# Designing a minibinder against a bacterial flavin reductase domain protein

The target is a bacterial FMN-binding flavin reductase domain protein.

Target sequence: MSTIDRARFRQVMGHVPTGVVVITSQDPGGRPVGLACNSFTSVSLDPPLVLFCAAGGSSTLPALRAAGAFRVNVLEAGQESLCRRFATRGVDRFAGVDWTPAHGGPRLAGAVAGMDCAVLEEHAAGDHVIVVGRVLRLAETTGGAPLVFHRGRYGSFAVGADLLG

Starting binder sequence: MNYDDLLDRLDAAGETDPALARFKERSLEIANKAEDEAEPEDNPFMDEGLLKELAPKLIERFRREFGDERAREVLGV

Modelled complex:
Amino acid sequence: MSTIDRARFRQVMGHVPTGVVVITSQDPGGRPVGLACNSFTSVSLDPPLVLFCAAGGSSTLPALRAAGAFRVNVLEAGQESLCRRFATRGVDRFAGVDWTPAHGGPRLAGAVAGMDCAVLEEHAAGDHVIVVGRVLRLAETTGGAPLVFHRGRYGSFAVGADLLG
Amino acid sequence: MNYDDLLDRLDAAGETDPALARFKERSLEIANKAEDEAEPEDNPFMDEGLLKELAPKLIERFRREFGDERAREVLGV
Repeated sequence: MSTIDRARFRQVMGHVPTGVVVITSQDPGGRPVGLACNSFTSVSLDPPLVLFCAAGGSSTLPALRAAGAFRVNVLEAGQESLCRRFATRGVDRFAGVDWTPAHGGPRLAGAVAGMDCAVLEEHAAGDHVIVVGRVLRLAETTGGAPLVFHRGRYGSFAVGADLLG
Repeated sequence: MNYDDLLDRLDAAGETDPALARFKERSLEIANKAEDEAEPEDNPFMDEGLLKELAPKLIERFRREFGDERAREVLGV
């Protein structure tokens, strides 16, 4: 076997549970854009850096690149429908979505945390682009549980029952 | 039933049934072809549209090859 099958790779990677974010920005006409992302992670404390990955042919990436800015919206456990919308191609992702302007891009109502970022670097990596962002502003909401993605299913994080005892 | 649920069930059943293991391999080939033919999207690991339409087609192919009773037994459909 000389090559790892893509569908098999996707299946195996699904075993890694991830948080879920929606990356938002604006196009040159001021229209909101965004994508669902489960590759978000921290990179550095000083300076404060984060990254996410997007497919090289991403419909959102050109607008985000031109804006030089984006917002990370960390989704709350009840926001599965919102995530699925931003993971769906060919729809108006912002139709009916409750959002307000923020420094990096649209702030999605209900998110448990947010980060406004400037685009710092992009790195081609196979069929994806790694986008490194410098965090300029932070926000969080008290008491929210995060949305978790695992094996194509959405759930939340809960402390184990034996720890409540 | 989503696409990942389908693959999970085929993995479990295929551990002891070579015909189901082969069906899973063909299903992965179909998924790769569907992805090759789709327009690029932001995050193929979470592509709701592509995977949402693929699962029903694979379930129907399963029913044709193994019958409705086997589909209920293996896939829960």

All structures here are model-generated, and the effects on binding are predicted from them rather than measured.

## The binder's helices and interface loop

The first candidate changes binder Asn32 to Tyr in helix 2, and Asp47 to Leu and Glu48 to Gln in helix 3. It ranks worse than the starting design, which remains the parent sequence, the best design so far and the basis for the next candidate. In the parent, Asn32 hydrogen-bonds to target Asp5 and the backbone of Ala7, while Asp47 and Glu48 form salt bridges with target Arg89 and Arg84, respectively. Losing these polar pairings is a plausible cost, but the candidate cannot be placed reliably on the target, and no substitution can be singled out.

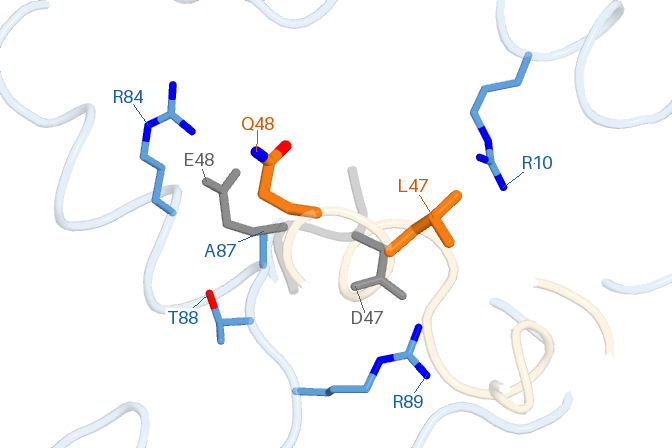
Binder Glu48 to Gln and Asp47 to Leu, overlaid on the parent's pose, with old side chains gray, new ones orange, and target Arg10, Arg84, Ala87, Thr88 and Arg89 blue. Only one of the repeated predictions is pictured each time, with dashes for its possible hydrogen bonds; the text counts only contacts that most of the models share.

Changing binder Leu7 to His in helix 1, along with Asp47 to Gln, leaves the ranking about the same, and the parent is kept. His7 rests against target Gln11 just as leucine does. Gln47 gives up the salt bridge to target Arg89 and only grazes Arg10. That bridge therefore looks dispensable, although shifts elsewhere, such as new packing of binder Glu48 against target Tyr154, may compensate.

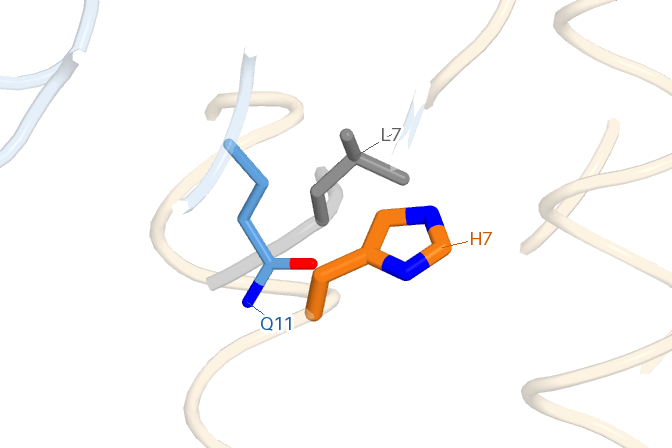
Binder Leu7 to His, beside target Gln11.

The next candidate combines binder Asn2 to Trp, near the N terminus, with Met46 to Leu, in the loop between helices 2 and 3. The pair is computed to be unfavorable and is dropped. Asn2 hardly reaches the target, whereas Met46 nestles among target Val20, Ala36, Cys37, Asn38, Phe149 and Tyr154. Shorter, branched leucine may fit this largely hydrophobic pocket less well than flexible methionine, though there is no dependable pose to confirm it, and the tryptophan may also contribute.

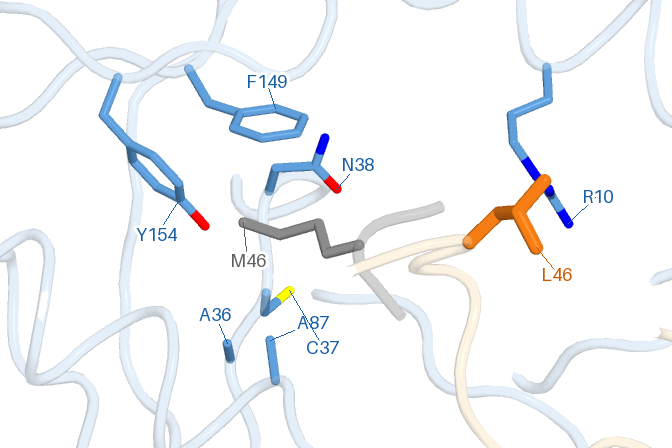
Binder Met46 to Leu, overlaid on the parent's pose, with target Arg10, Ala36, Cys37, Asn38, Ala87, Phe149 and Tyr154.

With Asp4 to Gln in helix 1 and Glu39 to Trp in the loop, the binder is less likely to bind, by the model, so the parent stands. Asp4 lies against target Arg151, and the backbone of Glu39 hydrogen-bonds to target Arg89. The new contacts are uncertain. Both substitutions remove negative charge near arginines, which may weaken electrostatic attraction.

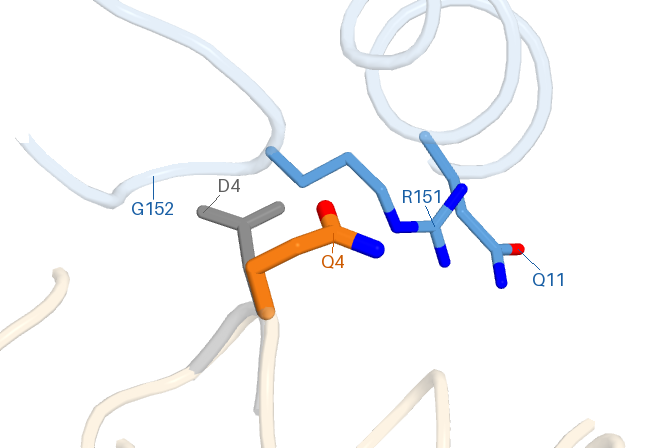
Binder Asp4 to Gln, overlaid on the parent's pose, with target Gln11, Arg151 and Gly152.

Binder Asp11 to Glu, alone in helix 1, makes no appreciable difference to the ranking and is not adopted. The longer side chain exchanges a hydrogen bond to target Gln11 for a salt bridge with target Arg8, while binder Asn43 loses its hydrogen bond to the backbone of target Ala36. A new salt bridge need not be a net gain when it replaces another interaction.

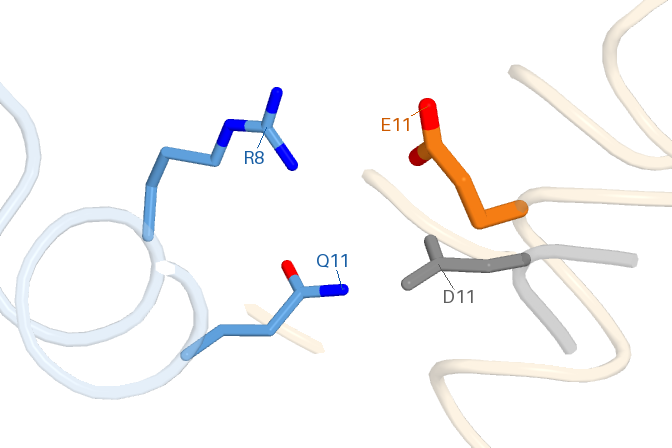
Binder Asp11 to Glu, with target Arg8 and Gln11.

Binder Ile30 to Leu, in helix 2, ranks better and becomes the parent sequence. Neither residue makes a persistent contact with the target, and the only change at the interface is again the loss of the bond from binder Asn43 to target Ala36. The contacts do not explain the gain. Leucine generally suits helices better than beta-branched isoleucine, so an effect on the binder's own fold is possible.

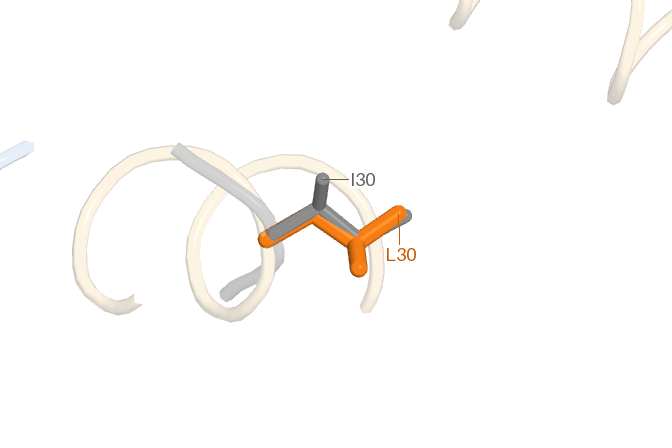
Binder Ile30 to Leu, with no target residue near enough to be drawn.

## Polar contacts around target Asn38 and the arginines

In the binder's loop, Asn43 to Asp is computed to be unfavorable, and asparagine stays. Asn43 hydrogen-bonds to target Asn38; the aspartate bonds to that residue's backbone and leans on target Cys37. The two side chains are nearly the same size, so the likely issue is chemistry: aspartate lacks the amide's hydrogen-bond donor, and its charge is costly to remove from water.

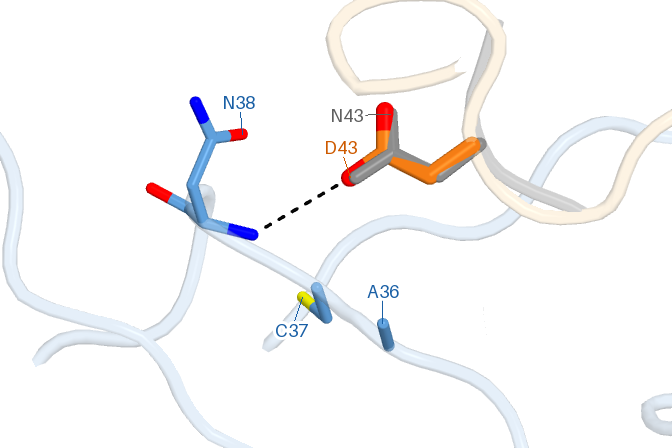
Binder Asn43 to Asp, with target Ala36, Cys37 and Asn38.

A candidate carrying binder Glu35 to Arg, Asn43 to Met and Asp47 to Leu ranks far worse and is discarded. In the parent, Glu35 on helix 2 forms salt bridges with target Arg6 and Arg10, so an arginine here would face like charges. Met43 cannot reproduce the amide's bond to target Asn38, and Leu47 cannot pair with target Arg89. These are inferences from the parent, since the model finds no clear placement for the candidate.

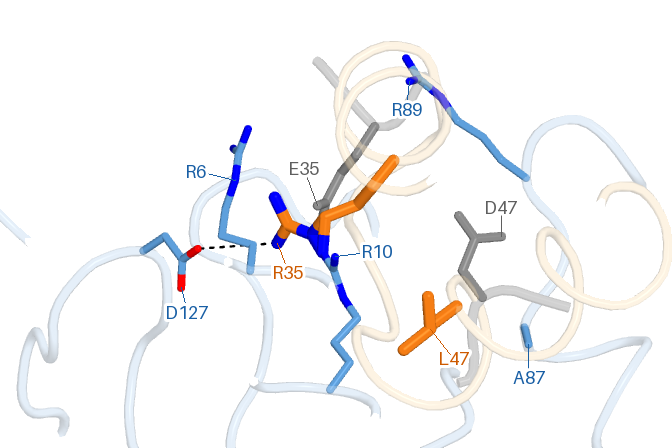
Binder Glu35 to Arg and Asp47 to Leu, with target Arg6, Arg10, Ala87, Arg89 and Asp127.

Binder Asp4 to Arg, on its own, makes the design much less likely to bind, by the model, and is not kept. Asp4 sits against target Arg151, which also forms a salt bridge with binder Asp8. The candidate's pose is unresolved, but a long, positive side chain would plausibly repel that arginine and disturb its pairing.

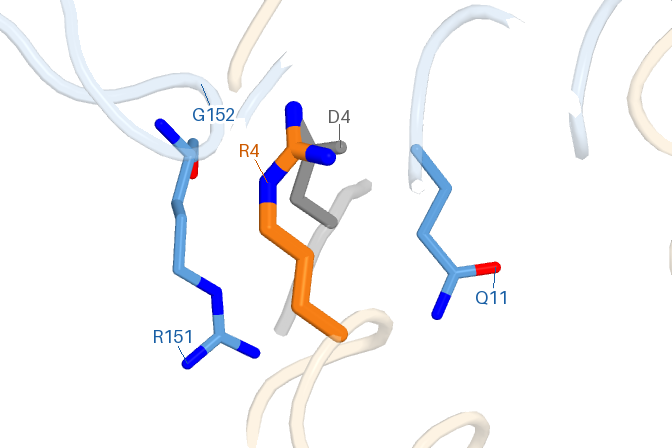
Binder Asp4 to Arg, with target Gln11, Arg151 and Gly152.

The single substitution of binder Asp36 to Asn, in helix 2, is computed to be strongly unfavorable, leaving the parent unchanged. Asp36 forms a salt bridge with target Arg6, and the asparagine version yields no trustworthy complex. Because asparagine keeps the shape while removing the charge, the charge itself appears to matter here. Compare binder position 47, where an amide in place of the acid is tolerated.

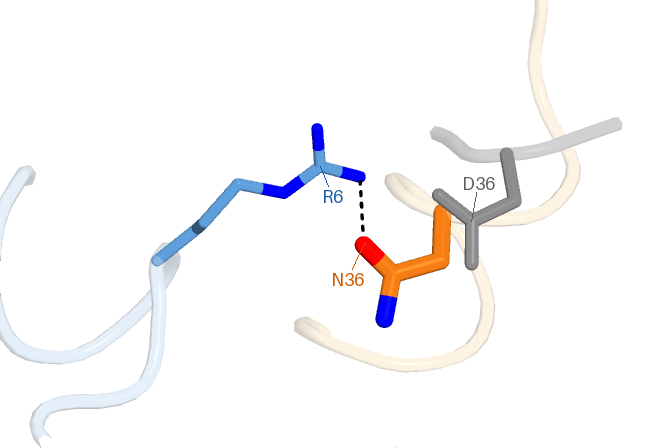
Binder Asp36 to Asn, beside target Arg6.

Binder Asp4 to Tyr together with Glu41 to Gln ranks far better, and both enter the parent sequence alongside Leu30. Where Asp4 meets only target Arg151, Tyr4 spreads across target Gln11, Arg151 and Gly152, and its backbone hydrogen-bonds to Arg151. In the loop, Gln41 loses the glutamate's salt bridge and packing with target Arg89, retaining only glancing contact, and binder Asp42 loses a hydrogen bond to target Thr60. The broad aromatic ring is the more apparent source of the gain, but the two substitutions are not tested separately.

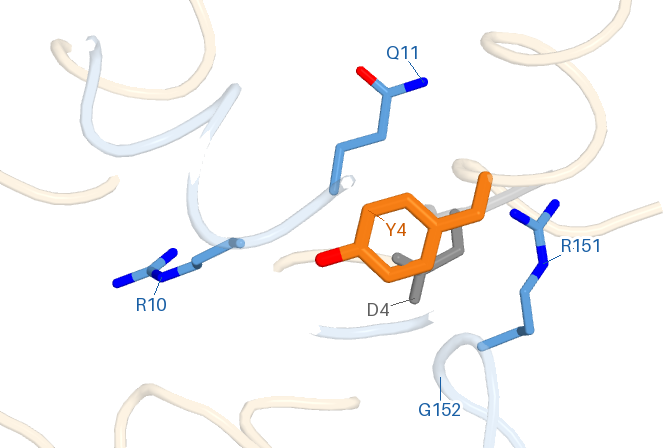
Binder Asp4 to Tyr, with target Arg10, Gln11, Arg151 and Gly152.

Changing binder Asn32 to Glu and Asp42 to Phe lowers the ranking sharply, and neither is carried forward. Asn32 hydrogen-bonds to target Asp5, Arg6 and Ala7, at the start of a target helix, while Asp42 in the loop pairs with target Arg89 and Arg93. No reliable pose emerges. Glutamate would bring a like charge toward target Asp5, and phenylalanine would abolish the loop residue's salt bridges, so either could be responsible.

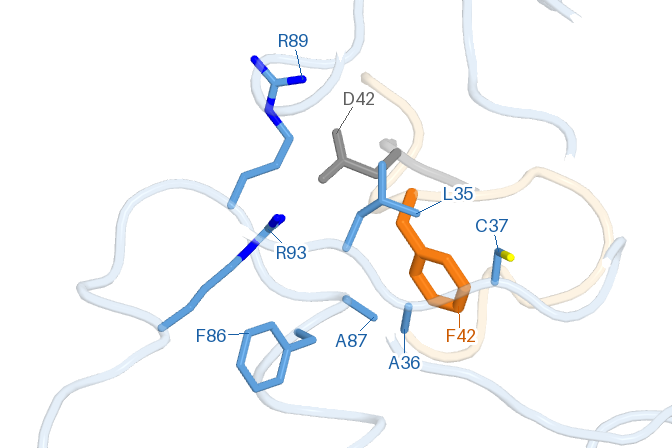
Binder Asp42 to Phe, with target Leu35, Ala36, Cys37, Phe86, Ala87, Arg89 and Arg93.

By the model, a binder with Asp8 to Pro and Glu48 to Arg is far less likely to bind, so the parent is retained. Asp8 and Glu48 form salt bridges with target Arg151 and Arg84, respectively, and their replacements merely brush those partners. Binder Asp11 and Lys24 also lose their hydrogen bonds to target Gln11. Proline may distort helix 1, since it has no backbone NH to donate, and Arg48 may be repelled by target Arg84.

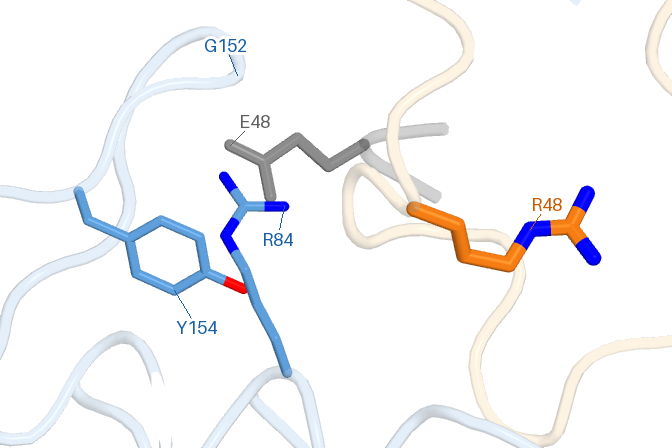
Binder Glu48 to Arg, with target Arg84, Gly152 and Tyr154.

## The target's N-terminal helix and hydrophobic pocket

The combination of binder Tyr4 to Ala, Glu35 to Phe and Asn43 to His is computed to be highly unfavorable and is set aside. Ala4 keeps only the packing against target Arg151. Phe35 lies against target Ala7 and Arg10 but cannot replace the salt bridges to Arg6 and Arg10, and His43 loses the hydrogen bond to target Asn38. Separate parts of the interface lose interactions at once, so their shares of the penalty are unknown.

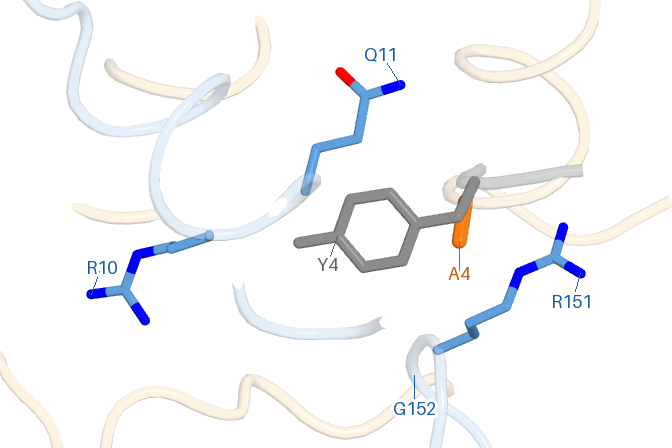
Binder Tyr4 to Ala, with target Arg10, Gln11, Arg151 and Gly152.

Another candidate changes binder Leu10 to Ile and Asp11 to Glu in helix 1, and Lys24 to Tyr in helix 2. It ranks better, and all three join the parent sequence. Binder position 10 has no lasting target contact before or after. Lys24 hydrogen-bonds to target Gln11 but holds a positive charge near target Arg8; Tyr24 hydrogen-bonds to both and also lies against Gln11. Glu11 now forms a salt bridge with target Arg8 while keeping the bond to target Gln11. Since Asp11 to Glu alone is neutral in an earlier parent, relief of repulsion at position 24 is an attractive explanation, though the substitutions may act together.

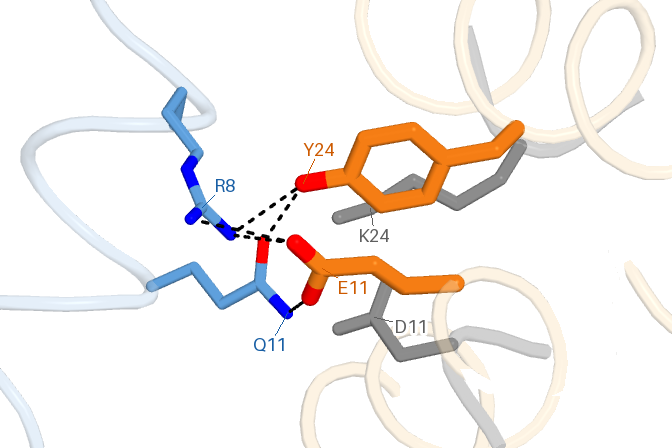
Binder Lys24 to Tyr and Asp11 to Glu, with target Arg8 and Gln11.

Binder Ala31 to Lys in helix 2, paired with Met46 to Leu, ranks worse and is rejected. Ala31 scarcely meets target Ala7; lysine packs there but brings its charge close to target Arg10, which loses its salt bridge with binder Asp47. Leu46 still touches target Ala36, Asn38 and Phe149 but no longer packs against Val20, Cys37 or Tyr154. Both candidates containing Leu46 fare worse, consistent with an underfilled pocket, although neither isolates that substitution.

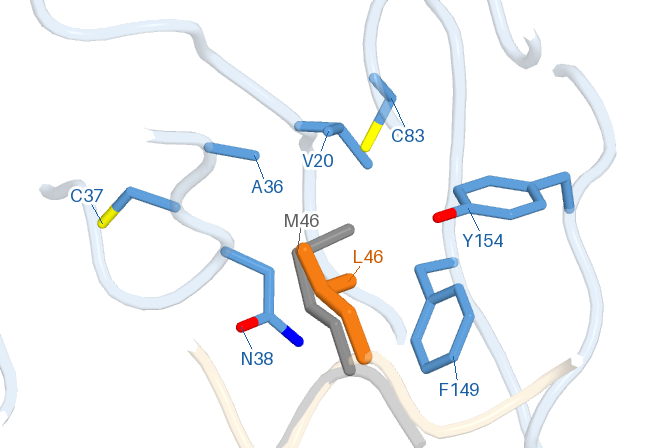
Binder Met46 to Leu, with target Val20, Ala36, Cys37, Asn38, Cys83, Phe149 and Tyr154.

With Tyr4 to Phe, Leu28 to Gln and Pro44 to Gly, the binder is much less likely to bind, by the model, and the parent stays. Phe4 remains against target Gln11 and Arg151 but loses the contact with Arg10 and the backbone hydrogen bond to Arg151. On helix 2, Leu28 covers target Asp5, Ala7 and Arg8, whereas Gln28 packs only against Ala7 and hydrogen-bonds to target Gln11. Gly44 trades proline's contacts with target Arg10 and His128 for a backbone hydrogen bond to target Ala36. Reduced packing and a more flexible loop may outweigh the new hydrogen bonds.

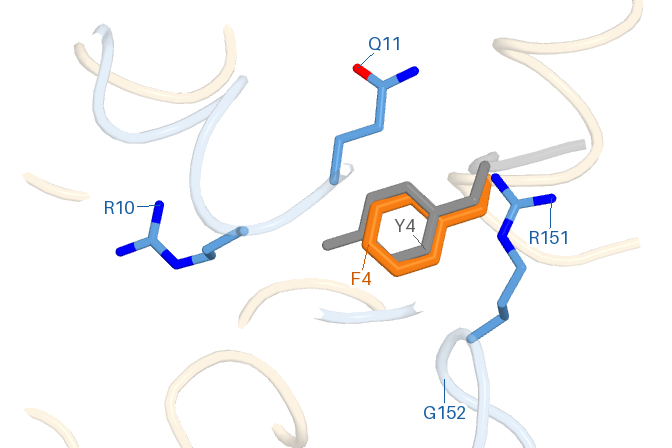
Binder Tyr4 to Phe, with target Arg10, Gln11, Arg151 and Gly152.

## The interface as a whole

The best design overall carries Asp4 to Tyr, Leu10 to Ile, Asp11 to Glu, Lys24 to Tyr, Ile30 to Leu and Glu41 to Gln. It ranks far better than the starting design, and its interface is predicted with confidence.

Final binder sequence: MNYYDLLDRIEAAGETDPALARFYERSLELANKAEDEAEPQDNPFMDEGLLKELAPKLIERFRREFGDERAREVLGV

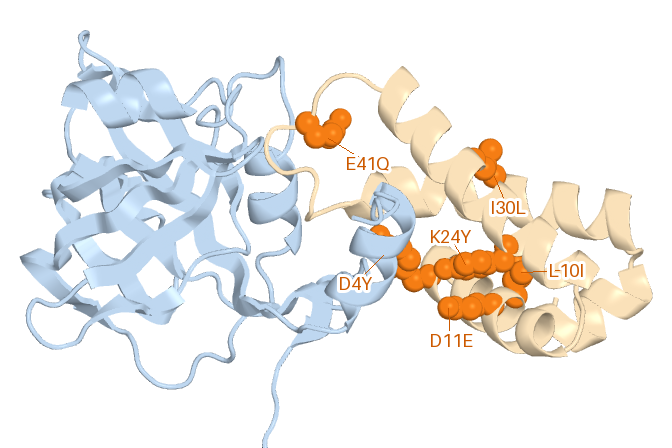
The whole final complex, with the target pale blue, the binder pale orange, and side chains that differ from the start as orange spheres.

The predictions favor a binder that meets this target's arginines with well-placed acids. The clearest case is binder Asp36, opposite target Arg6. Combined substitutions also support binder Glu35 against target Arg6 and Arg10, Asp42 against target Arg89 and Arg93, Asp8 against target Arg151, and Glu48 against target Arg84. The acids at binder positions 41 and 47 appear more expendable.

Along the target's N-terminal helix and near its Arg151, the favored binder has tyrosines at positions 4 and 24, glutamate at 11, hydrophobic Leu28 and the neutral amide of Asn32. Its loop offers Asn43 to target Asn38, rigid Pro44 to target His128, and long, flexible Met46 to the pocket lined by target Val20, Phe149 and Tyr154. Away from the interface, leucine is preferred to isoleucine at binder position 30.

The predictions disfavor arginine at binder position 4, aspartate at 43 and loss of the charge at 36. With less certainty, because the substitutions come in groups, they also argue against positive side chains facing target arginines at binder positions 24, 31, 35 and 48, proline within helix 1, glycine at 44, and a shorter, branched residue in place of Met46.